# Fitting a minibinder to ribosome hibernation promoting factor

A protein surface rich in lysine and arginine poses an awkward chemical problem. Its charges invite salt bridges, but water competes for every one, and the nonpolar side chains scattered among them need quite different partners. The site on this target, ribosome hibernation promoting factor from Pseudomonadota, offered such a mixture along a largely helical face.

Target sequence: MQILVTGKHFDVTQATHQHITEKLKRLGRYMDDSASAHVVLQLEKARCLAEGTITAKGTRLHASAETKDMYSAIDSMAIKIERQVLKHKNKISSHHRDEDALKIKEET

The starting binder, a helical protein of 76 residues: SRMLRMVLEDTAEMIRELRARQTSPDLREAYANYQRAVAAFRQGDPRLVSQIYDNFIDIFELFAETVEREGEEANQ

Structure prediction before any mutation:
């Protein structure tokens, strides 16, 4: 998954970029190889905004979080996106559970 | 089966992160449920597949609650 990080009015450090990459890494396991992420970071007064958009085949996910701490904003944004991904996977896994059970029954 | 392995690996990662951030009865229970999910995976019993997915979702929600609480504290 390609990850682009943009910092408004400041330079995004390597540590911050790596933190974002690690937090979004799990999403890449569950999404298409064509998936890409764009994370925009903003500082407004004493607040940090993290905004993420994930684009994949047939899917666009978006979330944001604002806190006084940049890492907390990133973590909160990532969790909101991950919930959206896992809700979709939960529907798929329920289908797979039923198919697996039926397959075993037919073999006996 | 590859998906089930990935689910277990992601569950383990979330538990590891939770242990670095808290100690609680909820985490102790989540770890016990993870150990049962690993056992179910090793047994290869299709009736236990739901247990693996349910454990992952339960631990994810605990992890998400922890992250959200930390974000609220950072806003203080």
């Amino acid at each position: 998954m390609q990850i682009l990080v943009t910092g408004k009015h400041f330079d995004v450090t390597q540590a911050t970029h790596q933190h974002i990459t690690e937090k979004l890494k799990r999403l890449g396991r569950y999404m298409d190889d064509s998936a890409s992420a764009h994370v925009v970071l903003q500082l407004e007064k004493a607040r940090c905004l993290a905004e993420g958009t994930i684009t994949a085949k047939g899917t666009r996910l978006h979330a944001s979080a604002e806190t006084k701490d940049m890492y907390s904003a990133i973590d909160s944004m990532a969790i909101k996106i991950e919930r959206q991904v896992l809700k979709h996977k939960n529907k798929i896994s329920s289908h797979h559970r039923d198919e697996d059970a039926l397959k075993i029954k037919e073999e006996t | 089966s590859r998906m089930l392995r990935m689910v277990l690996e992601d569950t383990a990662e979330m538990i590891r992160e939770l242990r670095a951030r808290q100690t609680s009865p909820d985490l102790r229970e989540a770890y016990a449920n993870y150990q049962r999910a690993v056992a179910a995976f090793r047994q290869g019993d299709p009736r236990l597949v739901s247990q693996i997915y349910d454990n992952f979702i339960d631990i994810f929600e605990l992890f998400a609650e922890t992250v959200e609480r930390e974000g609220e504290e950072a806003n203080q």

Its first and third helices lay against the target, and its tail reached a neighboring strand and loop. All structures and binding outcomes here were computed, not measured. A script chose the changes, and each variant was compared with the working design, the best one up to that point. Changes always refer to the binder.

1. V7I in the first helix and N75S in the tail yielded a binder predicted to grip about as firmly as the working design. V7 had only grazed target Y30, and isoleucine found no lasting partner. N75 had hydrogen-bonded to target R47 and the backbone of target E66 and K68. Serine lay against target T67 and reached R47 through a backbone hydrogen bond, while binder A74 picked up one to K68. The tail seemed able to rearrange at little cost. Neither change was kept.

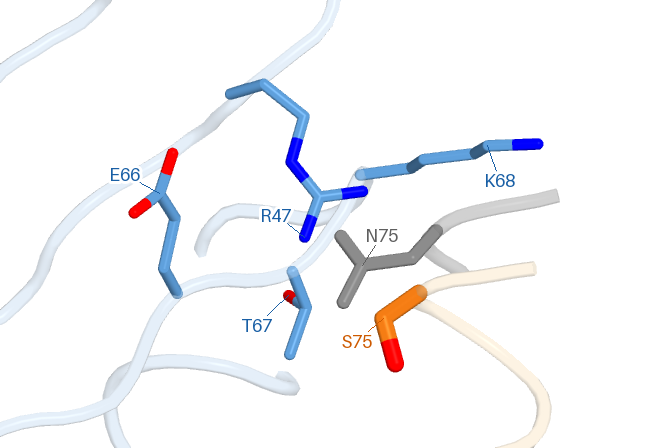
N75S beside target R47, E66, T67 and K68, with the old side chain in gray, the new one in orange and target residues in blue. Dashes in these pictures mark polar contacts in a single prediction; the text counts only contacts that most of the models share.

2. Y53D and E68V, both in the third helix, made the binder stick less tightly in the prediction. Y53 had rested against target S93 and R97, and E68 had formed a salt bridge with target R83. The variant could not be placed reliably, so its new contacts were unknown. Trading a broad ring for a short acid, and an acid for a nonpolar branch, plausibly weakened both spots.

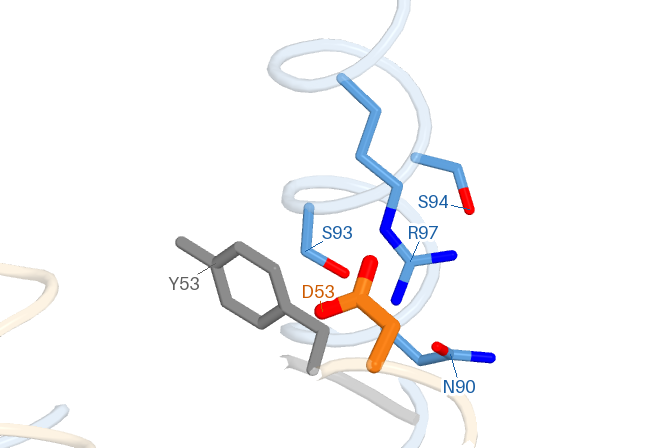
Y53D overlaid on the earlier pose, near target N90, S93, S94 and R97.

3. S50F and A64Y, also in the third helix, hurt predicted binding. S50 had lacked a steady partner, whereas the small methyl of A64 sat against target I79. No trustworthy pose emerged. A tyrosine there may have crowded the helices apart, although the new phenylalanine could also have been responsible.

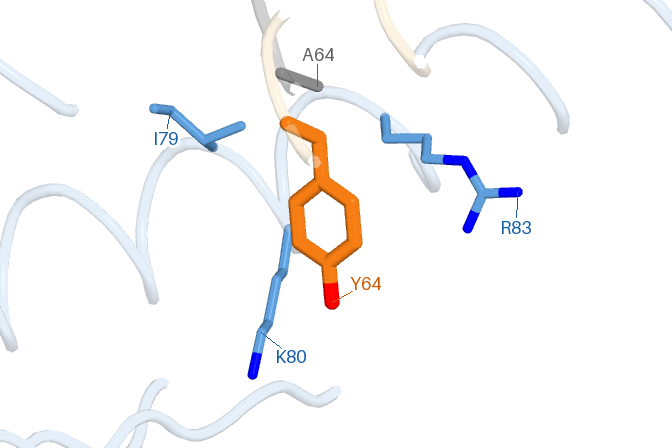
A64Y with target I79, K80 and R83.

4. Once E17H and E61I were introduced, the modelled interaction weakened sharply. E17 in the first helix had paired with target K23, and E61 in the third with target R83. The new arrangement was uncertain, but neither histidine nor isoleucine supplies a negative charge. Removing acids from both helices probably left the binder a poorer match for this basic face.

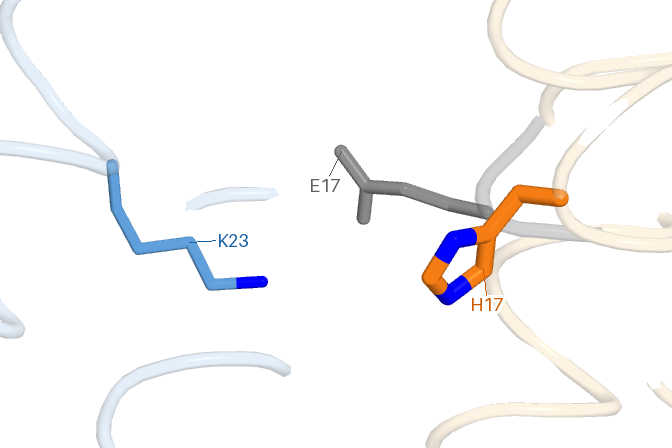
E17H next to target K23.

5. Predicted affinity following E17R and V67P turned out much lower. Arginine put a positive charge where glutamate had paired with target K23. Proline replaced a valine that had leaned on target D75 and I79, and its missing backbone NH tends to disrupt a helix. With no dependable pose, repulsion and distortion both remained possible explanations.

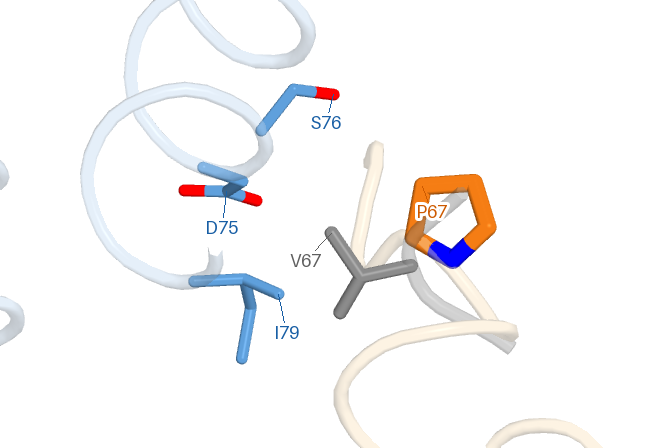
V67P overlaid on the earlier pose, beside target D75, S76 and I79.

6. With F60R and E68D, the computed interaction was undermined. F60 had been nestled among target I79, E82, R83 and L86, midway along the binder's third helix. Arginine would bring charge into that partly greasy hollow, while the shorter aspartate might struggle to reach target R83. Both ideas were inferences, since the complex was not modelled with confidence.

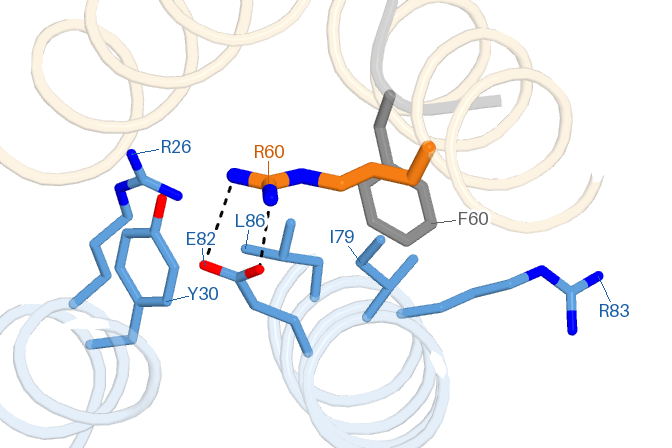
F60R among target R26, Y30, I79, E82, R83 and L86.

7. D10W and N75Y yielded a binder expected to hold on about as firmly as before. D10 had a salt bridge to target R29 and a hydrogen bond to target Y30. Tryptophan gave these up and lay against target R26, Y30 and E82. Binder E13 gained a salt bridge to R26 as binder M14 lost touch with it. In the tail, tyrosine still hydrogen-bonded to target R47 and also packed against it. Gains and losses apparently balanced, and the working design stayed as it was.

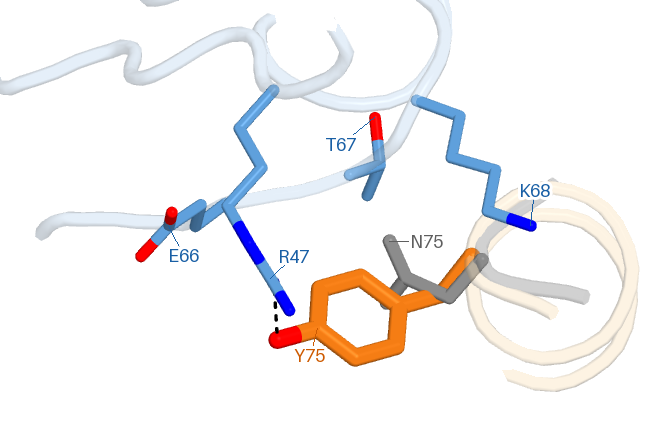
N75Y with target R47, E66, T67 and K68.

8. E70H and G71M, near the end of the third helix, loosened the predicted hold. E70 had no regular partner, and G71 only brushed target T67, S72 and S76. Those sparse contacts did not explain the decline, and the variant had no reliable pose. Perhaps methionine needed more room than glycine left, or the lost negative charge mattered at a distance.

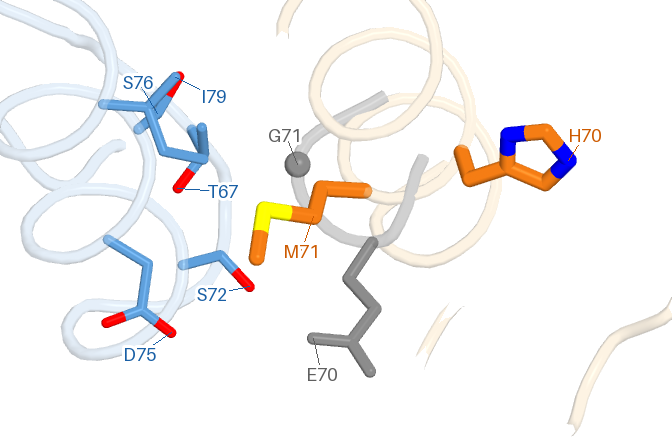
G71M and E70H near target T67, S72, D75, S76 and I79.

9. F56R and A64W, both in the third helix, badly hurt predicted binding. F56 had covered target Y30 and L86, an uninviting place for a charge. Tryptophan, like the earlier tyrosine, put a large ring where alanine had met target I79. No convincing complex was found, so the loss could not be divided between them.

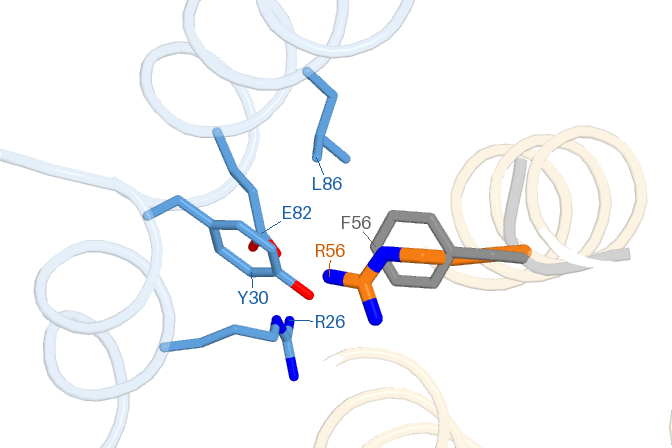
F56R overlaid on the earlier pose, with target R26, Y30, E82 and L86.

10. Once M6R and E61Y were in place, the modelled interaction weakened. M6 in the first helix had lain along target R29, where another arginine risked repulsion. Tyrosine could not reproduce the salt bridge from E61 to target R83. The pose was unresolved, but both changes made the binder more positive, a likely drawback here.

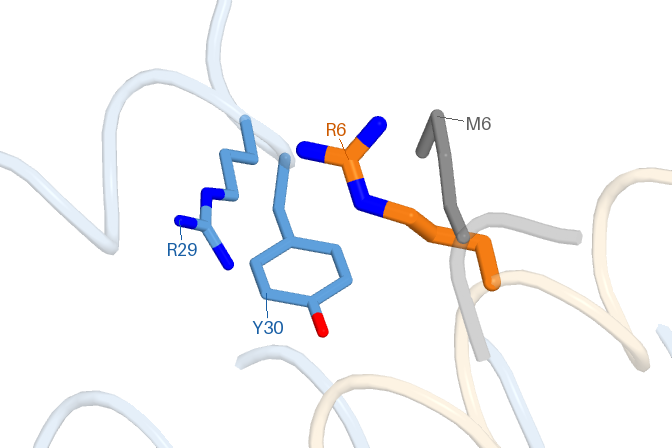
M6R beside target R29 and Y30.

11. Expected affinity following A40L and E68D turned out lower. A40, in the second helix, had no steady contact with the target. Aspartate kept the charge that E68 had offered target R83, but on a shorter arm. This second decline involving E68D suggested that reach mattered, though neither variant isolated the change or gave a credible pose.

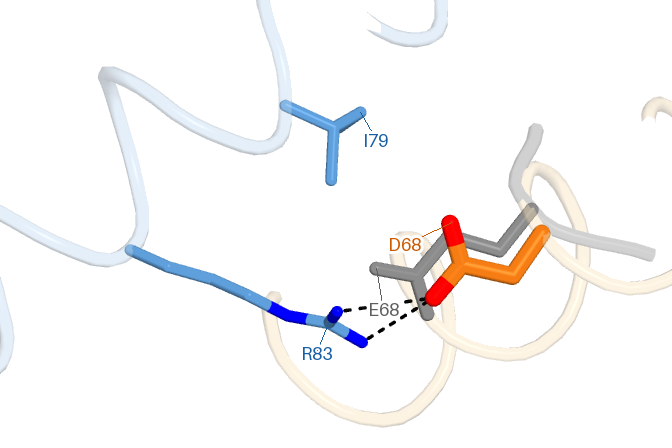
E68D near target I79 and R83.

12. With V67Q and A74V, the predicted interaction suffered. Glutamine replaced the valine touching target D75 and I79, and a polar amide is probably a poorer cover for isoleucine. A74 in the tail had only skimmed target T67, K68 and S72. Its role was unclear, as was the variant's position on the target.

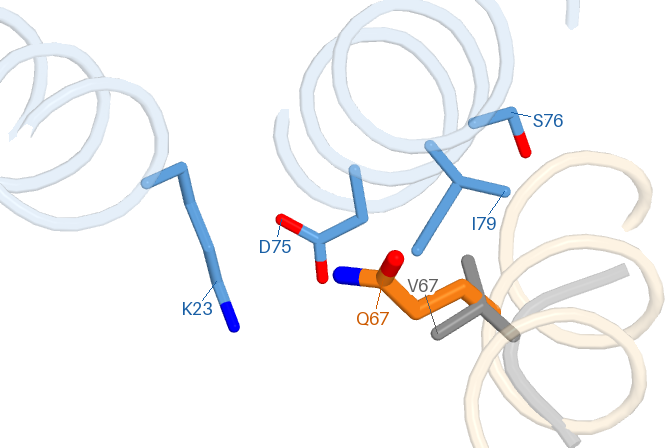
V67Q overlaid on the earlier pose, with target K23, D75, S76 and I79.

13. E70S and G71Y yielded a binder predicted to grip less firmly. As in variant 8, an acid without a steady partner disappeared, and a large side chain replaced the glycine near target T67, S72 and S76. Again the binder could not be positioned with confidence, leaving crowding and lost charge as competing guesses.

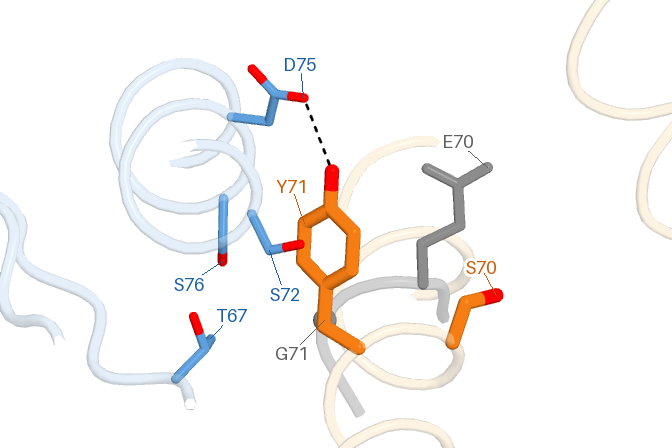
G71Y and E70S near target T67, S72, D75 and S76.

14. M3F and V67Y made the binder stick far more tightly in the prediction. M3, early in the first helix, had touched only target Y30, while phenylalanine also reached target L86 and K89. Tyrosine kept valine's contacts with target D75 and I79 and added S76. Unlike glutamine or proline, it offered a broad ring compatible with a helix. The two rings plausibly covered more surface at opposite ends of the interface, though neither was tested alone.

The pose also shifted. Binder M6 met target Y30, V7 met target L86, and Y53 met target K89. Binder F56 left L86, A64 left target I79, and the bridge from E17 to target K23 disappeared, so that bridge was evidently dispensable in this pose. This variant became the working design.

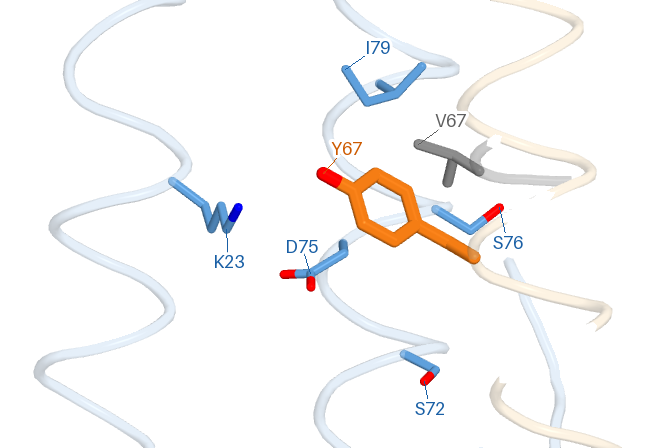
V67Y with target K23, S72, D75, S76 and I79.

15. A40L and D54E helped predicted binding. In the shifted pose, D54 in the third helix barely reached target N90, and the longer glutamate formed a hydrogen bond with it. L40 had no steady target contact, like the alanine before it. The new bond was the visible explanation, but an indirect effect of leucine could not be excluded. Both changes joined the working design.

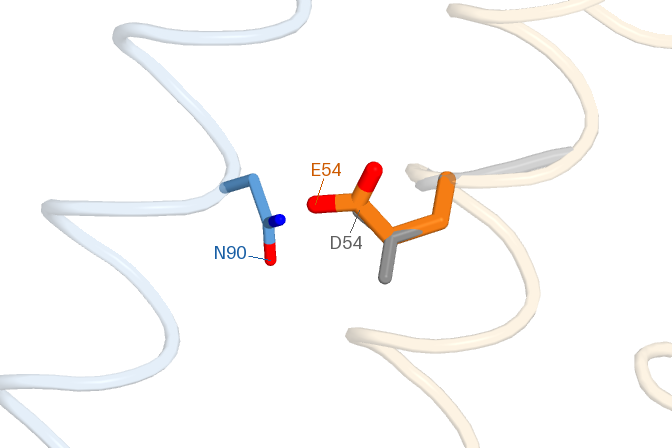
D54E beside target N90.

16. Once E54Y and E68P were introduced, the computed interaction weakened greatly. Tyrosine replaced the glutamate bonded to target N90. By then, E68 rested against target T67 and S76, with a hydrogen bond to S76 and a salt bridge to target K80. Proline could supply neither bond and probably disturbed the helix. No reliable pose emerged, and the changes were dropped.

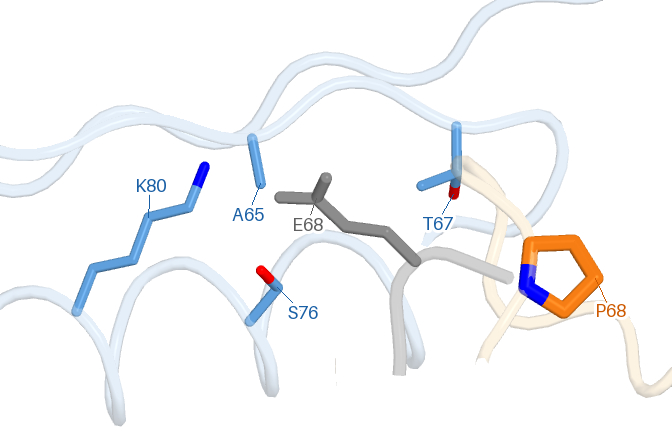
E68P overlaid on the earlier pose, near target A65, T67, S76 and K80.

The best design was variant 15, carrying M3F, A40L, D54E and V67Y. It had a confidently modelled interface and was predicted to bind far better than the starting binder.

Final sequence: SRFLRMVLEDTAEMIRELRARQTSPDLREAYANYQRAVALFRQGDPRLVSQIYENFIDIFELFAETYEREGEEANQ

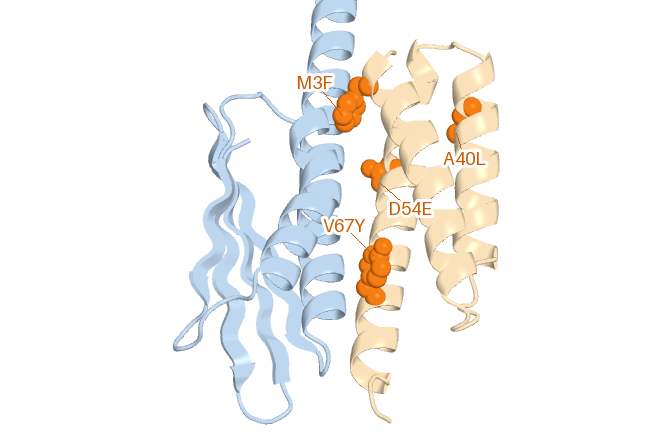
The final complex, with the target in pale blue, the binder in pale orange and side chains that differ from the start as orange spheres.

For this target, the predictions favored nonpolar cover over Y30, I79 and L86. The binder supplied it through aromatic rings at F3, Y53, F60, F63 and Y67, supported by M6, V7, M14 and I57. Around that core, they favored acids long enough to reach their partners: binder E54 to target N90, E61 to target R83, and E68 to target S76 and K80. Binder D10 and the tail residue N75 were more forgiving, at least in the starting pose.

The predictions disfavored variants with arginine at binder positions 6, 17, 56 or 60, bulky side chains at 64 or 71, proline in the third helix, or a removed or shortened glutamate at 61 or 68. Because every change came paired with another, these are tendencies. Overall, the favored binder spread aromatic rings across the target's nonpolar patches, stayed small where the helices seemed to pass closely, and met the surrounding positive charges with acids.